Designing a minibinder against a chromosome segregation ATPase-like protein

Our target is a chromosome segregation ATPase-like protein from Aphanothecaceae, or possibly one domain of it: MNWYLVSCRPNKRDLFLKQLDFEIDKNQLGDLFLEKISPSDAMYKDMVLLQISDLSSARIHLKKIEQFQKIEARALSERQVQQFLG

We start from this 93-residue minibinder: MELLEEFYERGREIVREAAEIEDKEERKRVGRERLDRLEAEIVEEMKREGAPEKYVDAVAILKSVFLRSYVEPSEKVEERLRQDFEALKRFIA

Structure prediction before any mutation:
């Protein structure tokens, strides 16, 4: 499992997360989407970190979410994740 | 809850009507325009009545479900919408 950087439509991160939570609940995806982190720095206001067990499967579900823009294919290192946590 | 159910029933009618439009780009445009207008009407009423924010969020989620339901017509659209709405009601409970 790895951490990935996800971009949302401008000013729609909160709605993206609610839509994702609904998809996780509806399709029983707790083993696919393990953790979510919203960086507090305004520089990252439209970004979220997702811990994902399988990127290919996660892309299928993320593409259904209106507010989703992209997920970077390269996983974040532990150091990069800590930088977002501040 | 009554306003969320109203959004579901009226939104379902919009989905049915949009799905009958043969031109895909017009179908997408007309469906979104009508759903956006309905959302605005319902959300304004929710705010006037002091409804919890979770119901406004639920309308946005349900609109997203509607928006993807008529892009590629399916014979099981009505059943899927019903199942999704029941799941949404449980999600916000």

The site is largely helical. The target offers the hydrophobic Leu15 and Phe22 among charged residues, including Lys18, Asp21, Glu23, Asp25, Lys26, Lys64 and Glu66. The binder gathers Ile61 from helix 3 and Ala87, Leu88 and Phe91 from helix 4 around Phe22. Its Arg32, Asp57, Arg68 and Asp84 form salt bridges with the target's Glu66, Lys18, Glu23 and Lys26, respectively.

All structures and binding outcomes here are computational estimates, and none has been measured. Each step makes one mutation in the best design so far.

We begin in helix 4 with Phe91 to Tyr, which is expected to hurt. Both rings rest against the target's Asp21, Phe22 and Asp25, so the contacts do not explain the cost of the added hydroxyl.

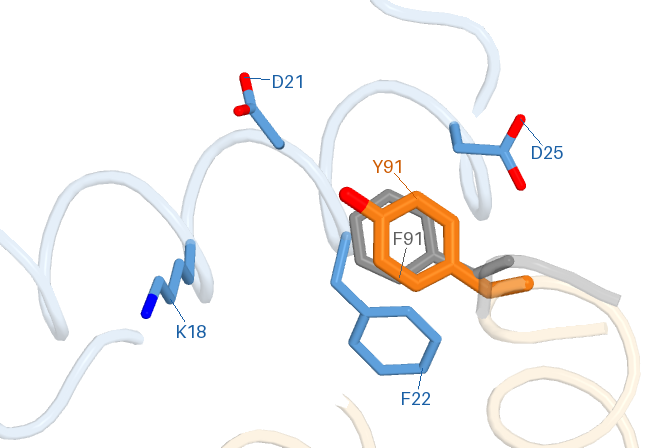
Phe91 to Tyr, with the old side chain in gray, the new one in orange, and the target's Lys18, Asp21, Phe22 and Asp25 in blue. Here and below, any dashes link polar atoms that lie close in one sampled model; the text counts only contacts that most of the models share.

Asp84 to Ser, in the same helix, is expected to hurt badly. Aspartate pairs with the target's Lys26, and with serine the binder cannot be placed reliably. A short, neutral side chain probably cannot replace that salt bridge.

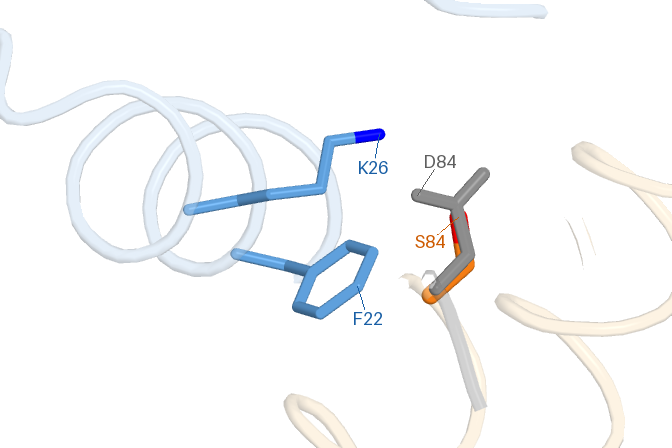
Asp84 to Ser, overlaid on the earlier pose, with the target's Phe22 and Lys26.

With Phe91 to Thr, we expect binding to be hurt severely. The ring that lies against the target's Asp21, Phe22 and Asp25 is gone, and no dependable complex emerges. Threonine is presumably too small to cover that surface.

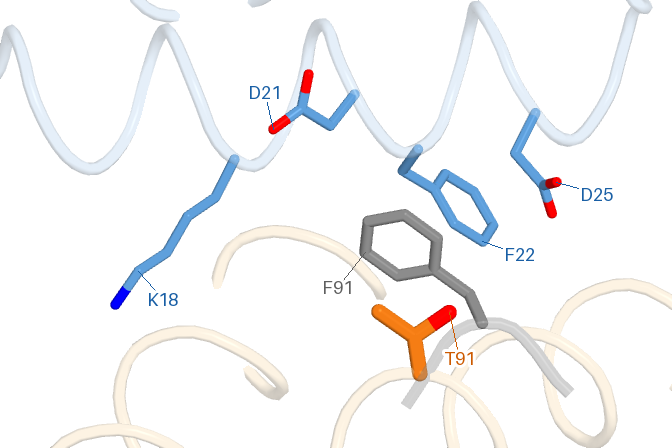
Phe91 to Thr beside the target's Lys18, Asp21, Phe22 and Asp25.

In helix 3, Ile61 to Arg is expected to hurt a great deal. Isoleucine sits against the target's Phe22, while arginine leaves the binding arrangement uncertain. A long, charged side chain likely suits this hydrophobic contact poorly.

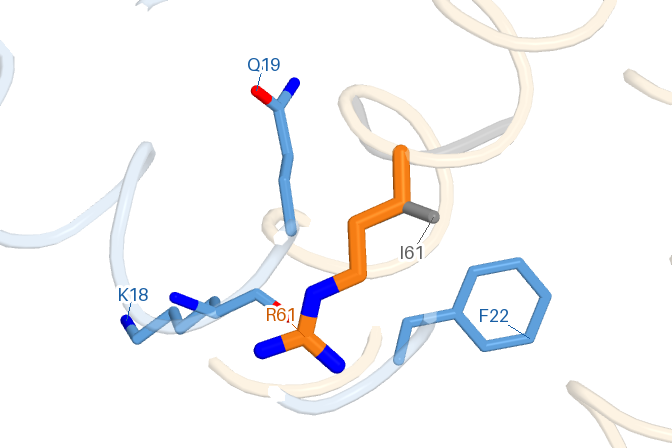
Ile61 to Arg, overlaid on the earlier pose, with the target's Lys18, Gln19 and Phe22.

Leu88 to Glu, in helix 4, is expected to hurt sharply. Leucine also touches the target's Phe22, and the variant finds no convincing position. The likely problem is burying a carboxylate against an aromatic ring.

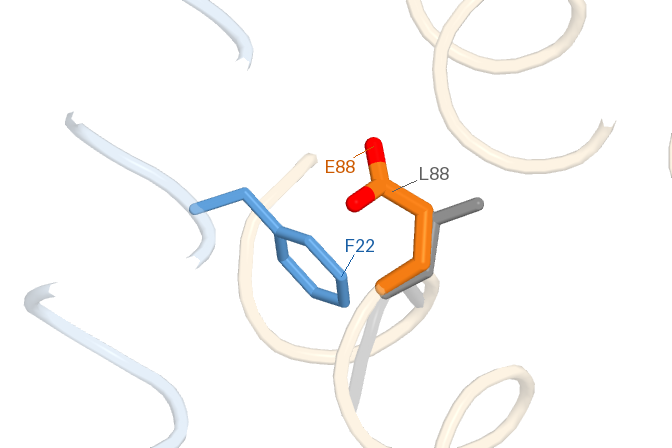
Leu88 to Glu, overlaid on the earlier pose, with the target's Phe22.

The next step, Ser74 to Glu, is expected to make little difference. Neither residue keeps a steady contact with the target from this loop, and we stay with the starting design.

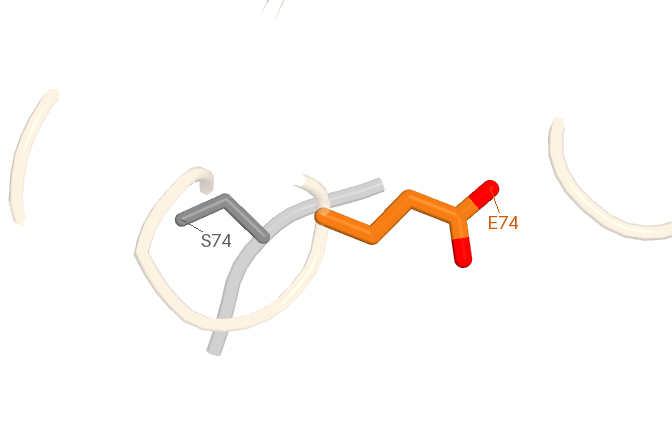
Ser74 to Glu, with no target residue near enough to draw.

Arg68 to Asn, in helix 3, is expected to help. Arginine forms a salt bridge with the target's Glu23, but also brings its positive charge close to the target's Lys26. Asparagine gives up both, while still lying against the target's Lys64 and hydrogen bonding to its backbone.

Elsewhere, the binder's Lys63 gains a salt bridge with the target's Glu66, and the binder's Ser64 gains a hydrogen bond to the backbone of the target's Lys64, although the binder's Asp36 now approaches the like charge of Glu66. Relief from repulsion at Lys26 and the new contacts plausibly outweigh the costs. We carry Asn68 forward.

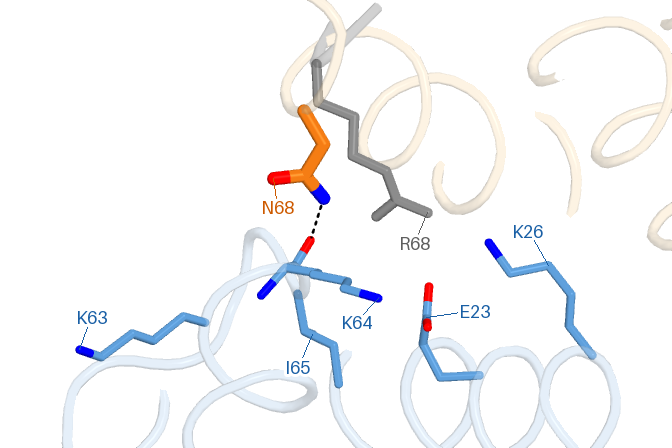
Arg68 to Asn among the target's Glu23, Lys26, Lys63, Lys64 and Ile65.

On that background, Asp84 to Glu is expected to hurt. Either acid touches the target's Lys26 and forms a salt bridge with it, so the contacts offer no clear reason. The longer side chain may fit the spacing less well.

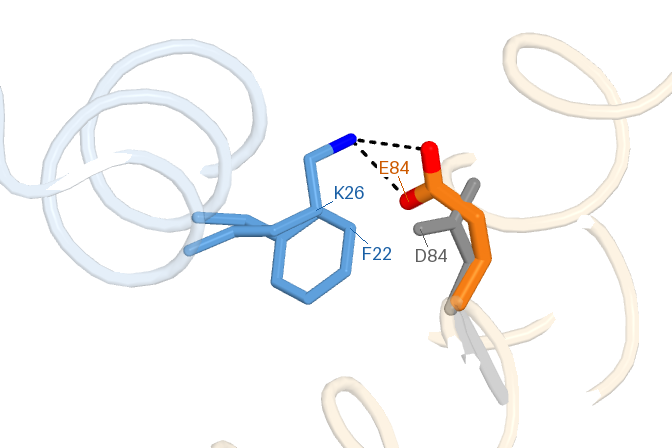
Asp84 to Glu beside the target's Phe22 and Lys26.

For Leu67 to Val, in helix 3, the expectation is that it hurts. Leucine reaches the target's Glu66, whereas valine, apparently too short, makes no lasting contact. The binder's Asp57 picks up contact with the target's Leu15, but the binder's Ser64 loses its hydrogen bond to the target backbone.

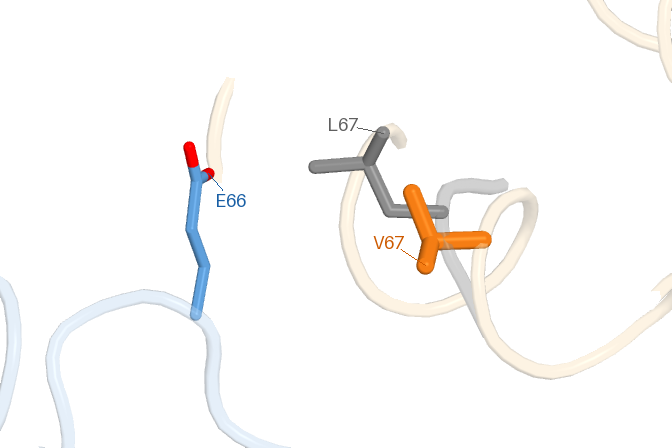
Leu67 to Val beside the target's Glu66.

Now comes Phe91 to His, which is expected to help. Histidine keeps a flat ring against the target's Asp21, Phe22 and Asp25, and adds a hydrogen bond to Asp25. A polar ring seems well suited to a patch that is both aromatic and acidic. The binder's Asn68 loses its hydrogen bond to the target backbone, yet His91 joins it in the best design so far.

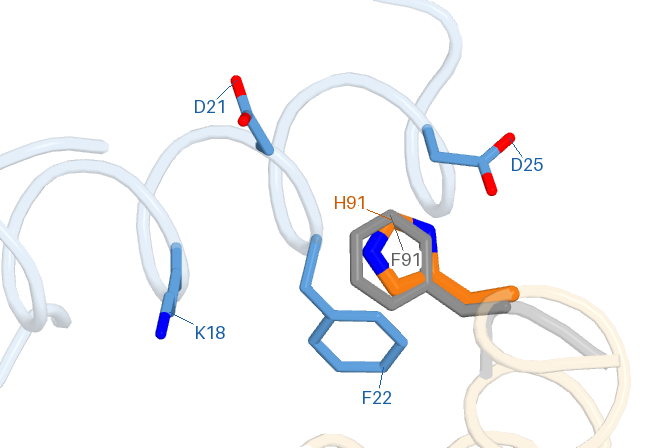
Phe91 to His with the target's Lys18, Asp21, Phe22 and Asp25.

Changing Asn68 to Lys is expected to hurt. Both residues touch the target's Lys64, but the binder's Lys63, Ser64 and Leu67 all lose their contacts with the target's Glu66. Restoring a positive charge beside the target's lysines may shift this part of helix 3.

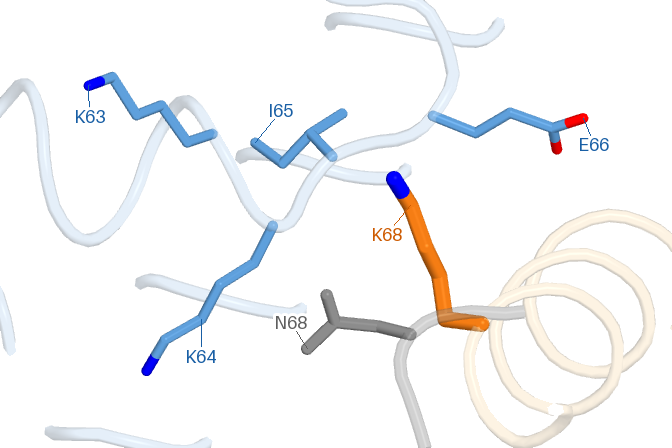
Asn68 to Lys near the target's Lys63, Lys64, Ile65 and Glu66.

His91 to Asn is expected to hurt greatly. Asparagine only grazes the target's Phe22, giving up histidine's broad contact and its hydrogen bond to the target's Asp25, although the binder's Asn68 regains its bond to the target backbone. Polarity without a ring appears insufficient here.

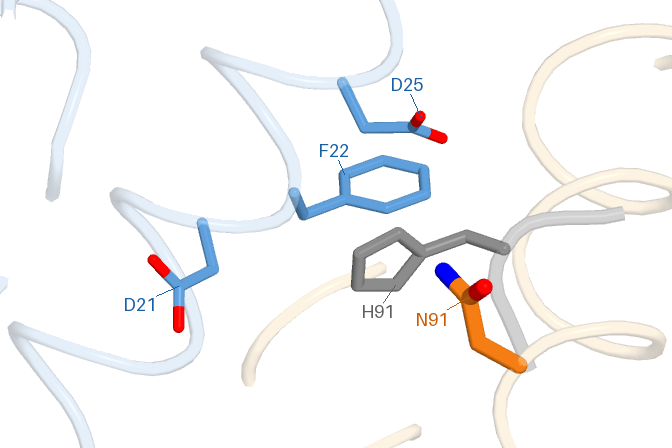
His91 to Asn with the target's Asp21, Phe22 and Asp25.

Over in helix 2, Lys24 to Arg is expected to leave binding about the same. The charge is conserved and neither side chain consistently meets the target. The binder keeps Lys24.

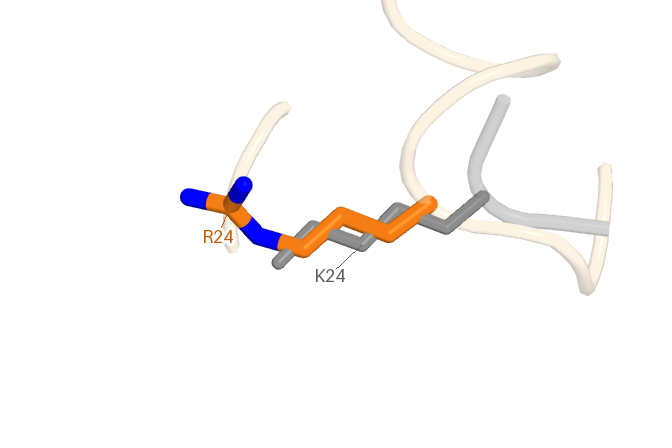
Lys24 to Arg, with no target residue within drawing range.

When we take Asp84 to Tyr, it is expected to hurt severely. Aspartate's charge pairing with the target's Lys26 is no longer possible, and the binder's placement becomes unreliable. Together with serine and glutamate, this suggests that the position needs a short acid.

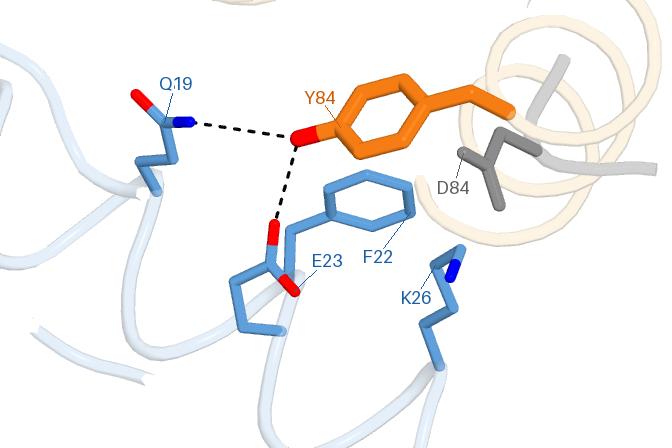
Asp84 to Tyr among the target's Gln19, Phe22, Glu23 and Lys26.

Ser64 to Thr, in helix 3, is expected to hurt. In the best design so far, serine hydrogen bonds to the backbone of the target's Glu66, and threonine bonds to the target's Gln19 instead. The binder's Leu67 loses Glu66, while its Asn68 recovers the bond to the target backbone. The extra methyl group may nudge the helix into a less favorable position.

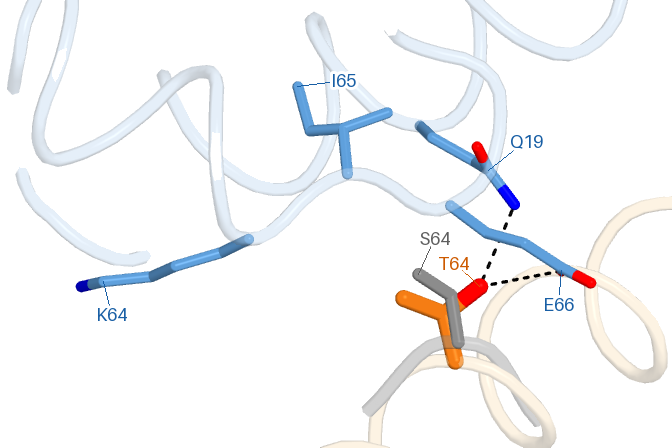
Ser64 to Thr with the target's Gln19, Lys64, Ile65 and Glu66.

Ile61 to Leu is a mutation we expect to hurt. Both isomers lie against the target's Lys18, Gln19 and Phe22. However, the binder's Lys63, Ser64 and Leu67 all let go of the target's Glu66, even as its Asn68 regains the backbone bond. Side-chain branching here may govern how the rest of helix 3 sits.

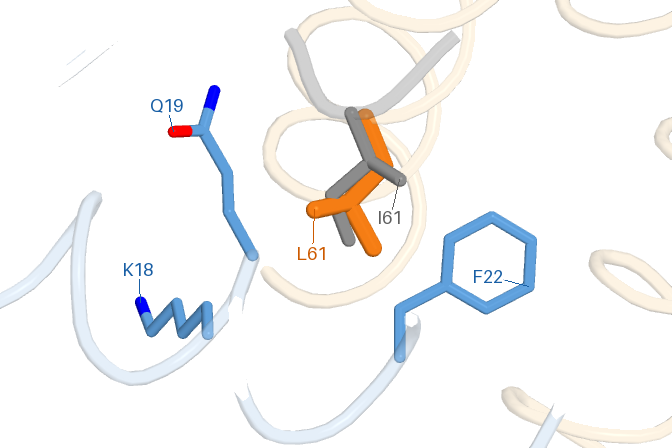
Ile61 to Leu beside the target's Lys18, Gln19 and Phe22.

Leu88 to Lys is expected to hurt badly. With lysine replacing the leucine that meets the target's Phe22, there is no trustworthy model of the complex. Both charges have now fared poorly here, which points to a need for hydrophobic contact.

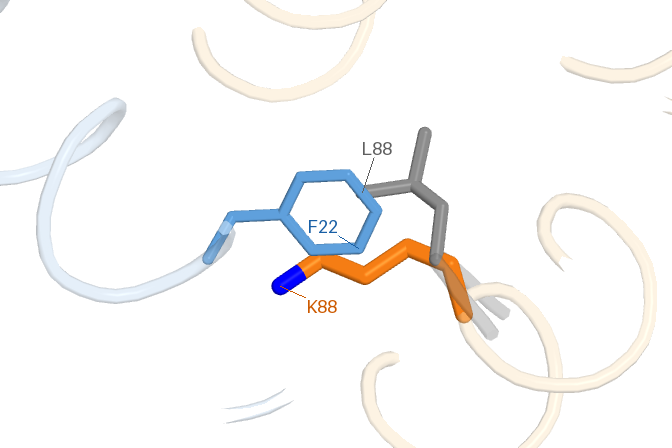
Leu88 to Lys, overlaid on the earlier pose, with the target's Phe22.

Then Ser64 to Phe is expected to hurt a great deal. The ring touches the target's Leu15, Gln19 and Glu66 but cannot make serine's hydrogen bond. The binder's Ile61 loses Gln19, and its Lys63 and Leu67 lose Glu66, though its Asn68 bonds to the target backbone again. The bulky ring probably props its neighbors away from the surface.

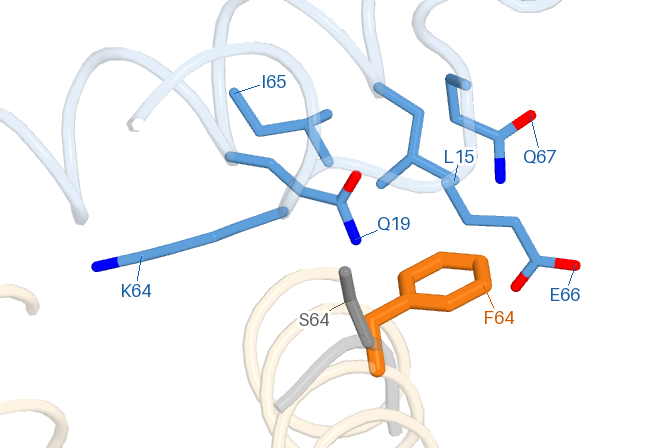
Ser64 to Phe among the target's Leu15, Gln19, Lys64, Ile65, Glu66 and Gln67.

The best design overall carries Arg68 to Asn and Phe91 to His, and is predicted to bind far better than the start, with a confidently modelled interface: MELLEEFYERGREIVREAAEIEDKEERKRVGRERLDRLEAEIVEEMKREGAPEKYVDAVAILKSVFLNSYVEPSEKVEERLRQDFEALKRHIA

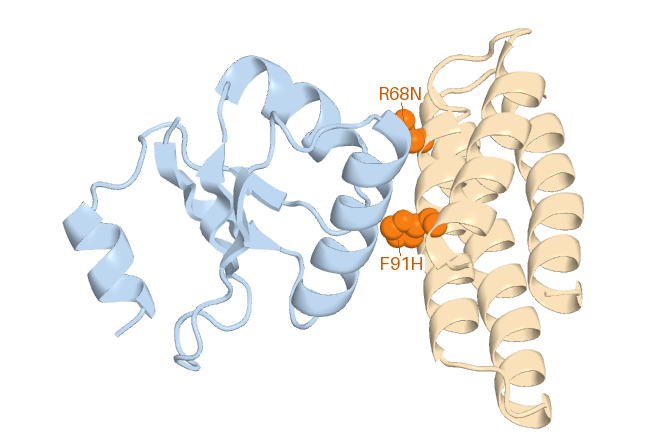
The whole final complex, with the target in pale blue, the binder in pale orange and the side chains that differ from the start as orange spheres.

So what does this target want? The predictions favor hydrophobic side chains around its Phe22, supplied by the binder's Ile61, Ala87 and Leu88, with isoleucine preferred to leucine at 61. They favor a ring at binder position 91, best of all a histidine that hydrogen bonds to the target's Asp25, and a short acid at 84 facing the target's Lys26.

Along the binder's helix 3, they favor a small serine at 64, a leucine at 67 to reach the target's Glu66, and a neutral asparagine at 68. The modelled interface also has salt bridges from the binder's Arg32 and Lys63 to the target's Glu66, and from its Asp57 to the target's Lys18, though no step mutates these residues. In the binder, the predictions argue against arginine at 61, either charge at 88, positive charge at 68, added bulk at 64, and giving up the acid at 84 or the ring at 91.